# Nanobody design against a viral tail protein

The site on this tail protein posed a mixed chemical problem: strands with backbone groups available for hydrogen bonding lay beside loops, and hydrophobic side chains were interspersed with charged ones. A binder had to cover the greasy parts without stranding the polar ones. The target came from a viral metagenome and may be a single domain of a larger protein.

Target sequence: MANVIDKDPIVLDTFTANVTIKSTQIRIRKIVLIGAATDVACLEDADGNHIAILKSLGAISELDFGKSGKLFSGLSFNYDDINSGLGSGDYILIYLA

Starting nanobody, 125 residues: QVQLQESGGGTVQPGGSLKLSCSAAPESGLTITQMGWFRQAPGQEREFVAGIFLDTGRTYYADSVKGRFTISRDNAMNAVYLQMNSVKAEDTAVYYCAAIANRESSSSGVQEEYWGQGTQVTVSS

Predicted structure:
Amino acid sequence: MANVIDKDPIVLDTFTANVTIKSTQIRIRKIVLIGAATDVACLEDADGNHIAILKSLGAISELDFGKSGKLFSGLSFNYDDINSGLGSGDYILIYLA
Amino acid sequence: QVQLQESGGGTVQPGGSLKLSCSAAPESGLTITQMGWFRQAPGQEREFVAGIFLDTGRTYYADSVKGRFTISRDNAMNAVYLQMNSVKAEDTAVYYCAAIANRESSSSGVQEEYWGQGTQVTVSS
């Protein structure tokens, strides 16, 4: 398992440590959580503010910011935040605008 | 808040059919983007049954119900349905409607999860 942070989409499949994906501005179109029922995934900006909290419904959930996307001041995964249930077989896909 | 109310539960014979309904009443400021059905038999964990994306109508199912159950939506009635065909004894459970809603606030993509109170389905001769 290895995170892919330099392509569109960004793919997170490893949830055991912090991941800094972008320390500067990034425009995100859509975030997809693929995982077991009731998994919770949380993403942060560069300042540690929550920019997305996704909850799977069955096997999948999607958070769509529209075709133009939404501009954020960074993107990271913080292992110690409110994530729940994330592990082997789960994916976070981040589509860029 | 999103209020979800299930209906249509009851007793059905093996091999028979039953249709469940769920009406949704989201409060102002919330947009429902996905809905689905879960079920829980006594002494077991709640399990996923079927889900639907409300904007596209795209559906997805647990393997145990594929080919037998169909989830659908009716935007005019603000409802989703679960058509249960070829039911088996193992389908006996309380069926829960669930929804994922997004807040319309401008700064974050926080999803919230809402659940109905459940409707009993019993498969017996």

The structures and binding effects described here may be plausible, but all were computed and none was measured. Residues are numbered sequentially along each chain, not by an antibody scheme.

In the starting model, the nanobody's CDR3 ran along the target's I51 to K55 strand. Its CDR1, CDR2 and framework met the stretch from the target's L57 to E62, where binder R58 formed a salt bridge with E62. A script chose the mutations and applied them to the best design so far.

## S to D at position 108

Mutating S to D at position 108 weakened predicted binding. This CDR3 residue only grazed the target's H50 and I51, both before and after. The contacts did not explain the loss, although a carboxylate with no clear partner may have been costly beside a hydrophobic side chain. The starting design was retained.

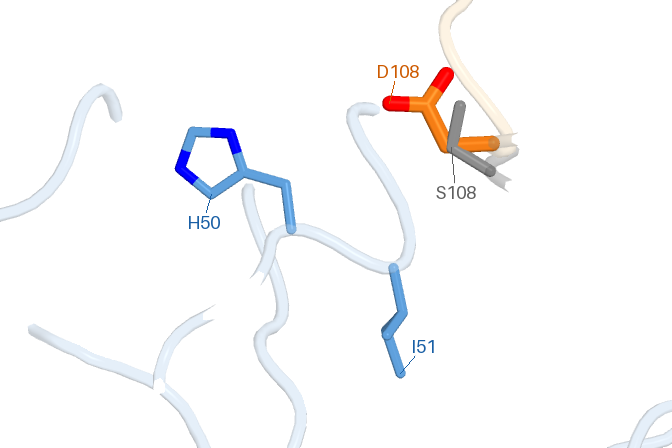
S to D at position 108 near target H50 and I51, with the old side chain in gray, the new one in orange and target residues in blue. In every panel, a dashed line is a polar contact in that particular model; the text goes by what most predictions agree on, which may be fewer bonds.

## Y to M at position 60

Predicted binding by the variant with Y to M at position 60 fell far behind that of the starting design. In CDR2, the tyrosine had hydrogen-bonded to the backbone of target L57 and packed against target I60. The methionine variant could not be placed reliably on the target, so its contacts were unknown. Losing both a rigid ring and a hydroxyl was a plausible cause, and the tyrosine stayed.

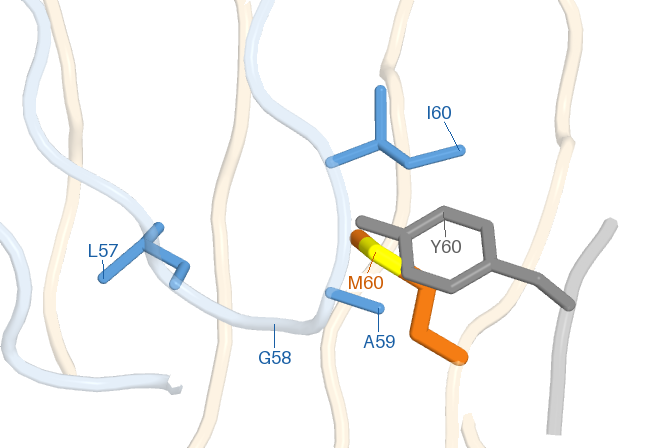
Y to M at position 60, with target L57, G58, A59 and I60.

## I to M at position 100

With I to M at position 100, the binder was predicted to hold the target far less firmly. The CDR3 isoleucine had rested against target K55 and L57, whereas the variant yielded no dependable model of the complex. Methionine is also hydrophobic, so its greater length and flexibility may have been the problem. The mutation was discarded.

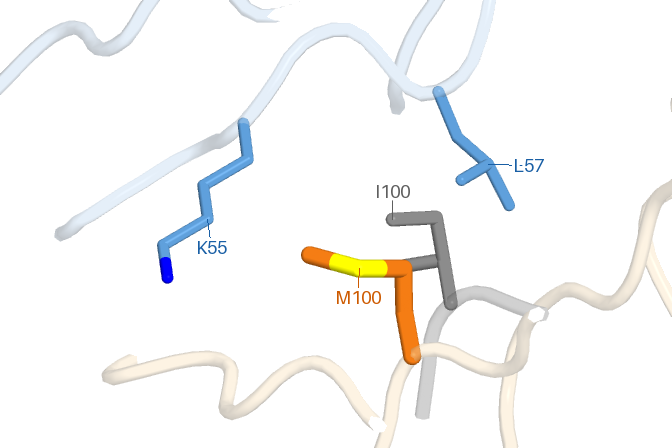
I to M at position 100, with target K55 and L57.

## G to F at position 109

The variant with G to F at position 109 was predicted to bind better. The CDR3 glycine had offered only backbone hydrogen bonds to target I51 and I53. Phenylalanine kept these and added packing against target L63, F65, K70 and F72. Elsewhere, binder Y60 gained contact with target A59, and binder Q111 with target L63.

The ring probably helped by covering a largely hydrophobic patch that glycine could not reach, lysine's aliphatic stem included. This became the best design so far.

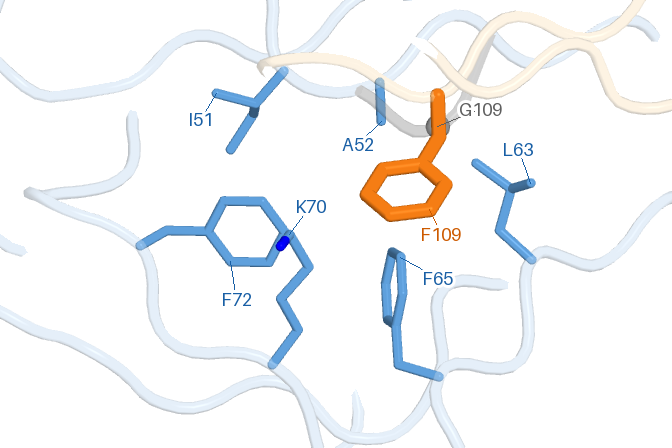
G to F at position 109, with target I51, A52, L63, F65, K70 and F72.

## A to L at position 98

The computed consequence of A to L at position 98 was weaker binding. Alanine, at the base of CDR3, had scarcely reached target L57. Leucine packed against it, as did binder F48 and Y60. However, binder F38 lost target G58, and binder I100 lost target K55. The extra bulk seemed to have displaced useful contacts nearby, and alanine was kept.

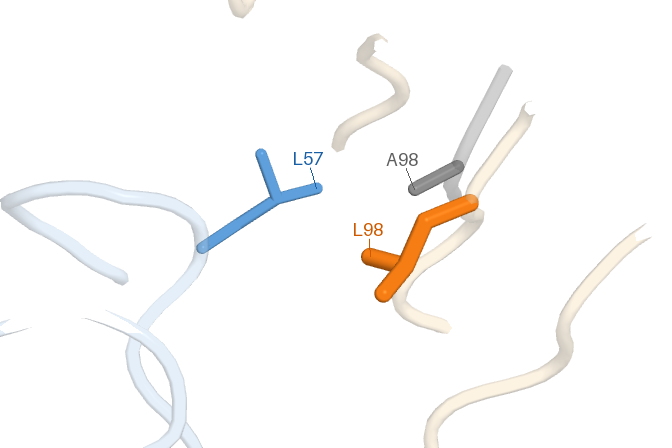
A to L at position 98, with target L57.

## F to P at position 53

With F to P at position 53, modelled binding trailed that of the best design so far. The CDR2 phenylalanine had lain against target I60 and E62, while proline only brushed I60. Binder Q34 traded its packing on target S61 and its bond to the target E62 backbone for a hydrogen bond to S61. Binder F48 gained target L57, but F38 lost target G58, and binder D55 came close to the like-charged target E62.

The aromatic ring had probably both covered the target and supported its neighbours, and it was retained.

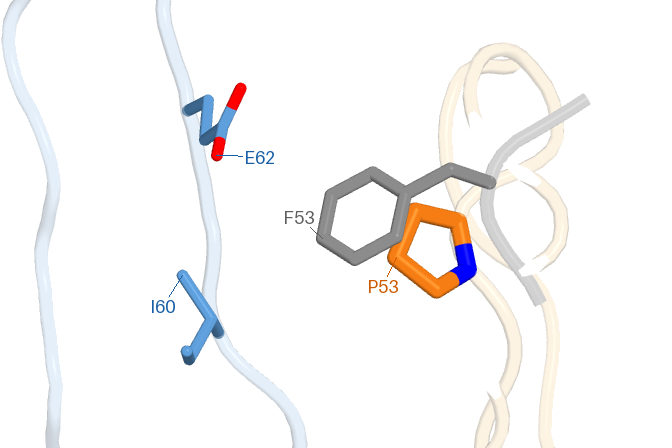
F to P at position 53, with target I60 and E62.

## V to A at position 110

With V to A at position 110, the binder was expected to grip the target less firmly. Both side chains at this CDR3 position touched target I53, so no partner was lost. Alanine presumably buried less of the isoleucine's surface. Valine stayed.

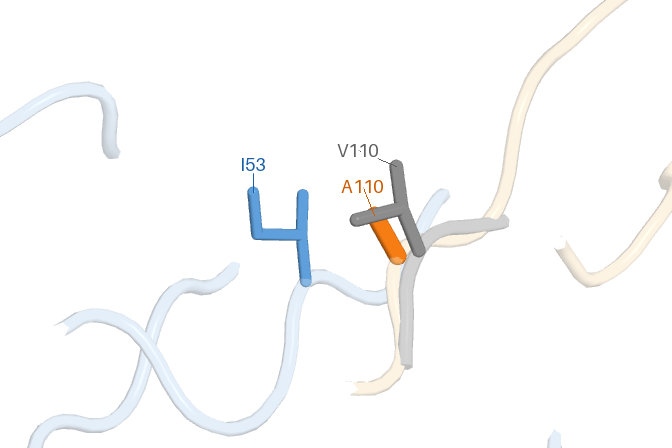
V to A at position 110, with target I53.

## V to L at position 110

The variant with V to L at position 110 bound worse in the prediction. Leucine packed against target I53 as valine had, and binder Q111 also gained contact with I53, while binder Y60 lost target A59. Since both a smaller and a larger residue had fared worse, shape may have mattered: valine branches at the beta carbon, which suits an extended backbone, and alanine and leucine do not. Valine was again retained.

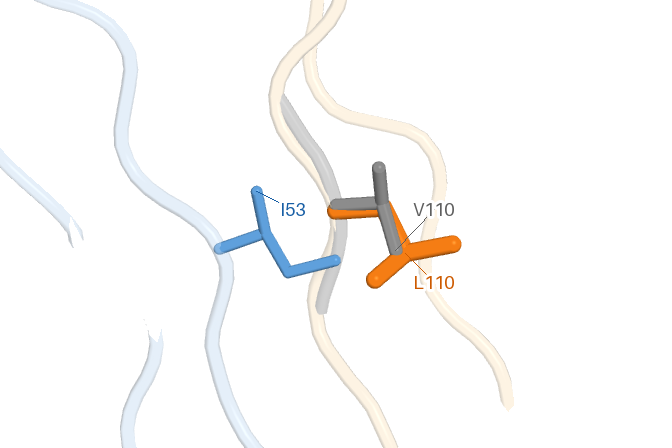
V to L at position 110, with target I53.

## S to A at position 108

Mutating S to A at position 108 preserved predicted binding. In the best design so far, the serine packed against target I51, and alanine touched both I51 and H50. The hydroxyl therefore seemed dispensable, and a small neutral residue was tolerated where aspartate had not been. With no clear gain, serine was kept.

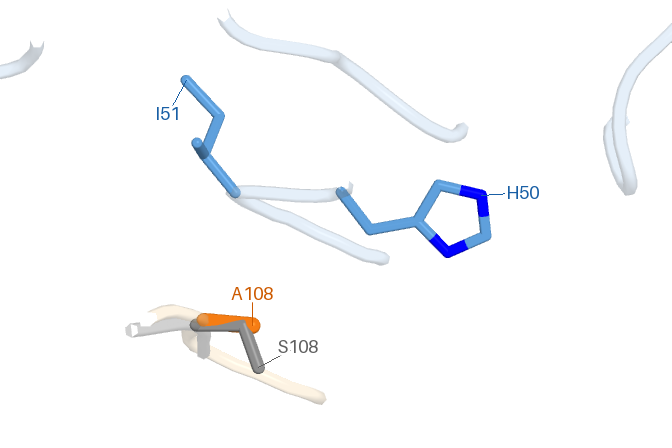
S to A at position 108, with target H50 and I51.

## Y to F at position 60

Computed binding by the variant with Y to F at position 60 fell below that of the best design so far. Phenylalanine still packed against target I60, but lost the hydrogen bond to the target L57 backbone and the contact with target A59. Only the hydroxyl had been removed, which suggested that it contributed in its own right. The much larger loss with methionine suggested that the ring did too. Tyrosine remained.

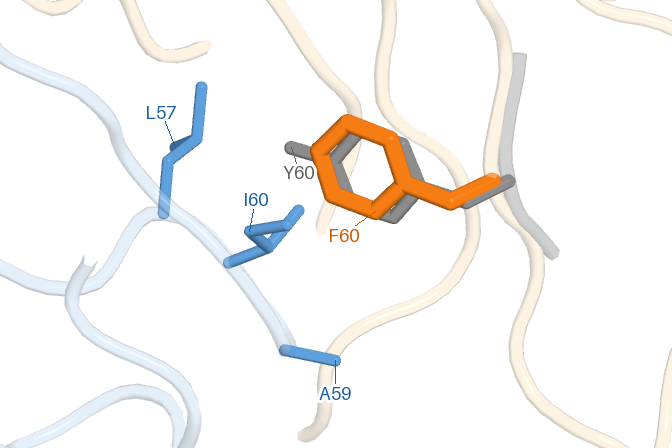
Y to F at position 60, with target L57, A59 and I60.

## N to L at position 102

With N to L at position 102, the modelled binder held the target more firmly. The CDR3 asparagine had hardly touched target L63, whereas leucine packed against it. Binder S106 also gained a backbone hydrogen bond to target K70, while binder S108 lost its packing on target I51. Replacing an amide with a hydrocarbon probably extended the hydrophobic cover begun by binder F109. The mutation was carried forward.

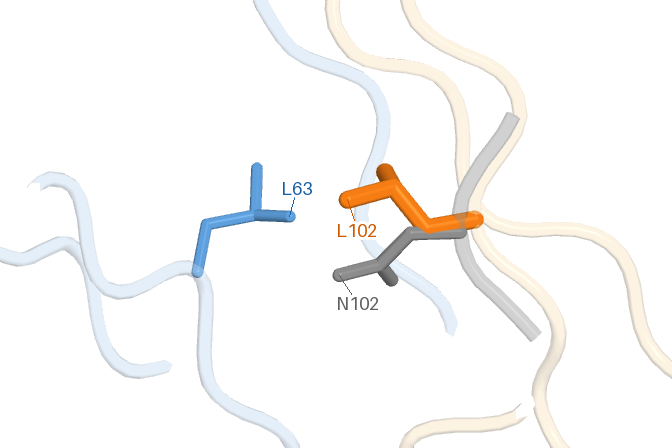
N to L at position 102, with target L63.

## Q to N at position 34

The variant with Q to N at position 34 was predicted to bind worse. This CDR1 glutamine had hydrogen-bonded to the backbone of target I60 and E62 and packed against target S61. Asparagine, one methylene shorter, merely skimmed target L57 and I60. Binder F38, I100 and F109 also lost contact with target G58, K55 and L63, respectively. The same amide apparently could not do the job on a shorter stem, so glutamine stayed.

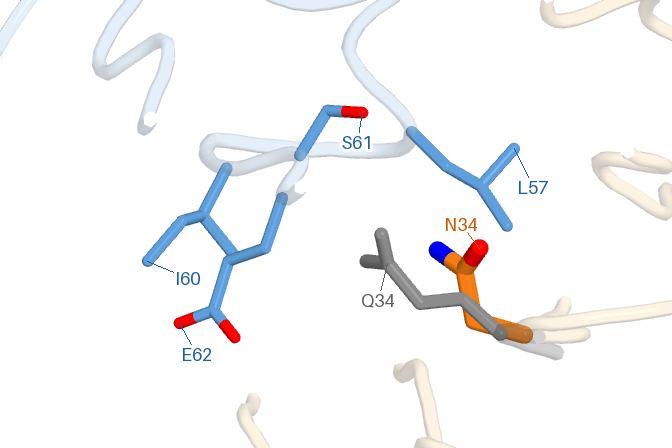
Q to N at position 34, with target L57, I60, S61 and E62.

## I to V at position 100 and L to Q at position 102

Together, I to V at position 100 and L to Q at position 102 greatly weakened predicted binding. Valine kept isoleucine's contact with target L57 but lost target K55. Glutamine gave up leucine's packing on target L63 and only grazed it and target E62. Both mutations reduced hydrophobic contact, but their shares of the loss could not be separated. Neither was kept.

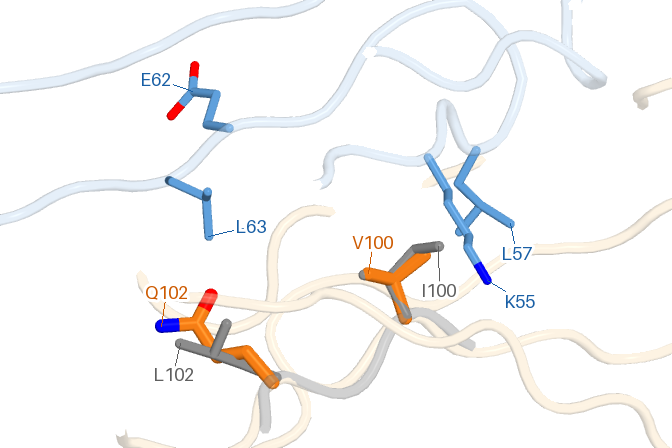
I to V at position 100 and L to Q at position 102, with target K55, L57, E62 and L63.

## V to I at position 110 and E to I at position 113

With V to I at position 110 and E to I at position 113, predicted binding surpassed that of the best design so far. Binder I110 packed against target I53 as valine had, and retained the beta branch. Binder E113, also in CDR3, had by then been making only glancing contact with target T38, K55, S56 and L57, whereas I113 packed against K55 and L57. Binder E112 gained a salt bridge with target K55, and binder I100 lost contact with that lysine.

The new arrangement plausibly suited both the lysine's nonpolar stem and its charged tip. Neither mutation was tested alone, so the gain belonged to the pair, and both were carried forward.

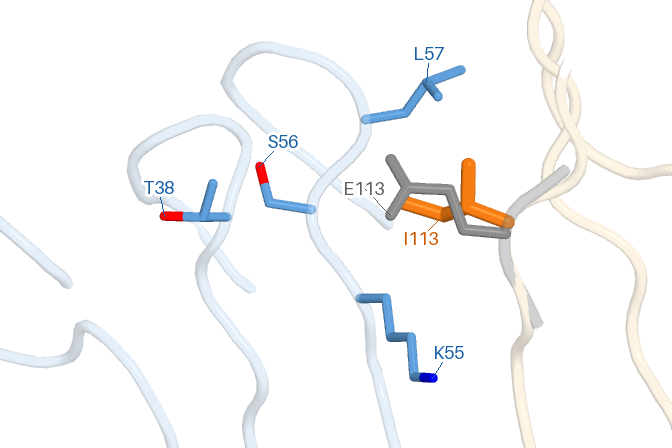
E to I at position 113, with target T38, K55, S56 and L57.

## Q to S at position 111

With Q to S at position 111, the binder's predicted hold on the target was far weaker. The CDR3 glutamine had packed against target L54 and L63 and hydrogen-bonded to target S61 and the backbone of K55 and E62. Serine kept the backbone pairing with target I53 and added a side-chain bond to that same backbone, but lost everything else. Binder F109 also lost target L63. Serine was probably too short to bridge the two target strands, and glutamine was retained.

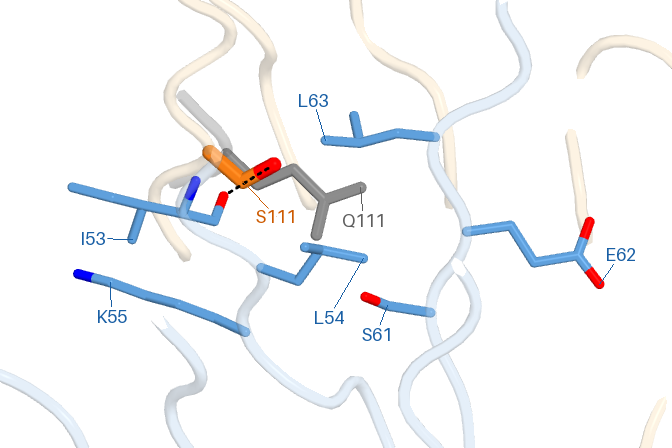
Q to S at position 111, with target I53, L54, K55, S61, E62 and L63.

## F to R at position 53 and S to G at position 108

The variant with F to R at position 53 and S to G at position 108 was predicted to bind far worse. Arginine still packed against target E62 and formed a salt bridge with it, but lost phenylalanine's contact with target I60. Glycine, like serine, was barely within reach of target H50 and I51. Binder A98 gained target L57, while binder Q34 lost its packing on target S61 and its bond to the target E62 backbone, and binder F38 lost target G58.

Those losses echoed the proline variant at position 53, although a CDR3 loosened by glycine could also have contributed. The pair was discarded.

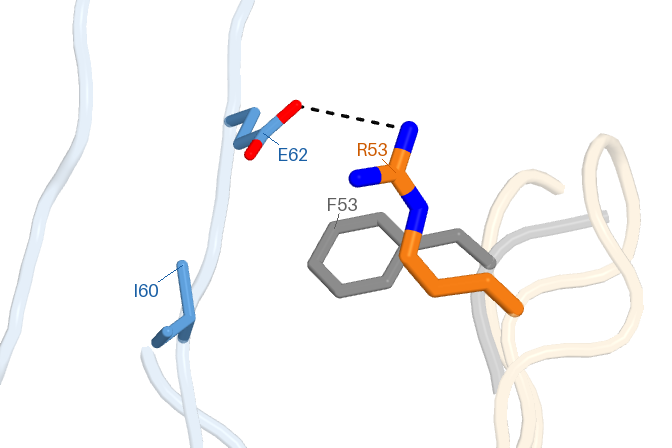
F to R at position 53, with target I60 and E62.

## The final design

The overall best design carried four CDR3 mutations: N to L at position 102, G to F at position 109, V to I at position 110 and E to I at position 113. It was predicted to bind far better than the starting nanobody, and its interface was modelled with confidence.

Final sequence: QVQLQESGGGTVQPGGSLKLSCSAAPESGLTITQMGWFRQAPGQEREFVAGIFLDTGRTYYADSVKGRFTISRDNAMNAVYLQMNSVKAEDTAVYYCAAIALRESSSSFIQEIYWGQGTQVTVSS

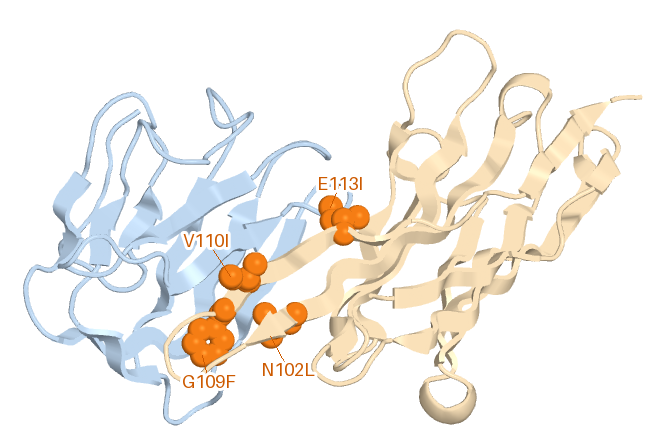
The whole final complex, with the target in pale blue, the binder in pale orange and side chains that differ from the start as orange spheres.

## What this target wanted from a binder

The predictions favored a CDR3 paired by its backbone with target I51 and I53 and flanked by well-fitted hydrophobic side chains. Binder F109 covered target L63, F65, K70 and F72, and binder L102 added to the cover on L63. Position 110 appeared to prefer a beta-branched residue against target I53. Isoleucines at binder positions 100 and 113 met target L57, with I113 and E112 together engaging target K55.

The predictions also favored polar groups that reached the target's backbone: full-length glutamines at binder positions 34 and 111, and the tyrosine hydroxyl at 60. Phenylalanine at 53 was the preferred partner for target I60 and E62, and serine or alanine sufficed at 108. Binder F38, F48 and R58 made contacts but were never varied.

The models argued against shortening either glutamine, removing the rings at binder positions 53 and 60, and placing leucine at 98, methionine at 100 or aspartate at 108. A new contact or salt bridge did not ensure better predicted binding when established contacts were lost with it.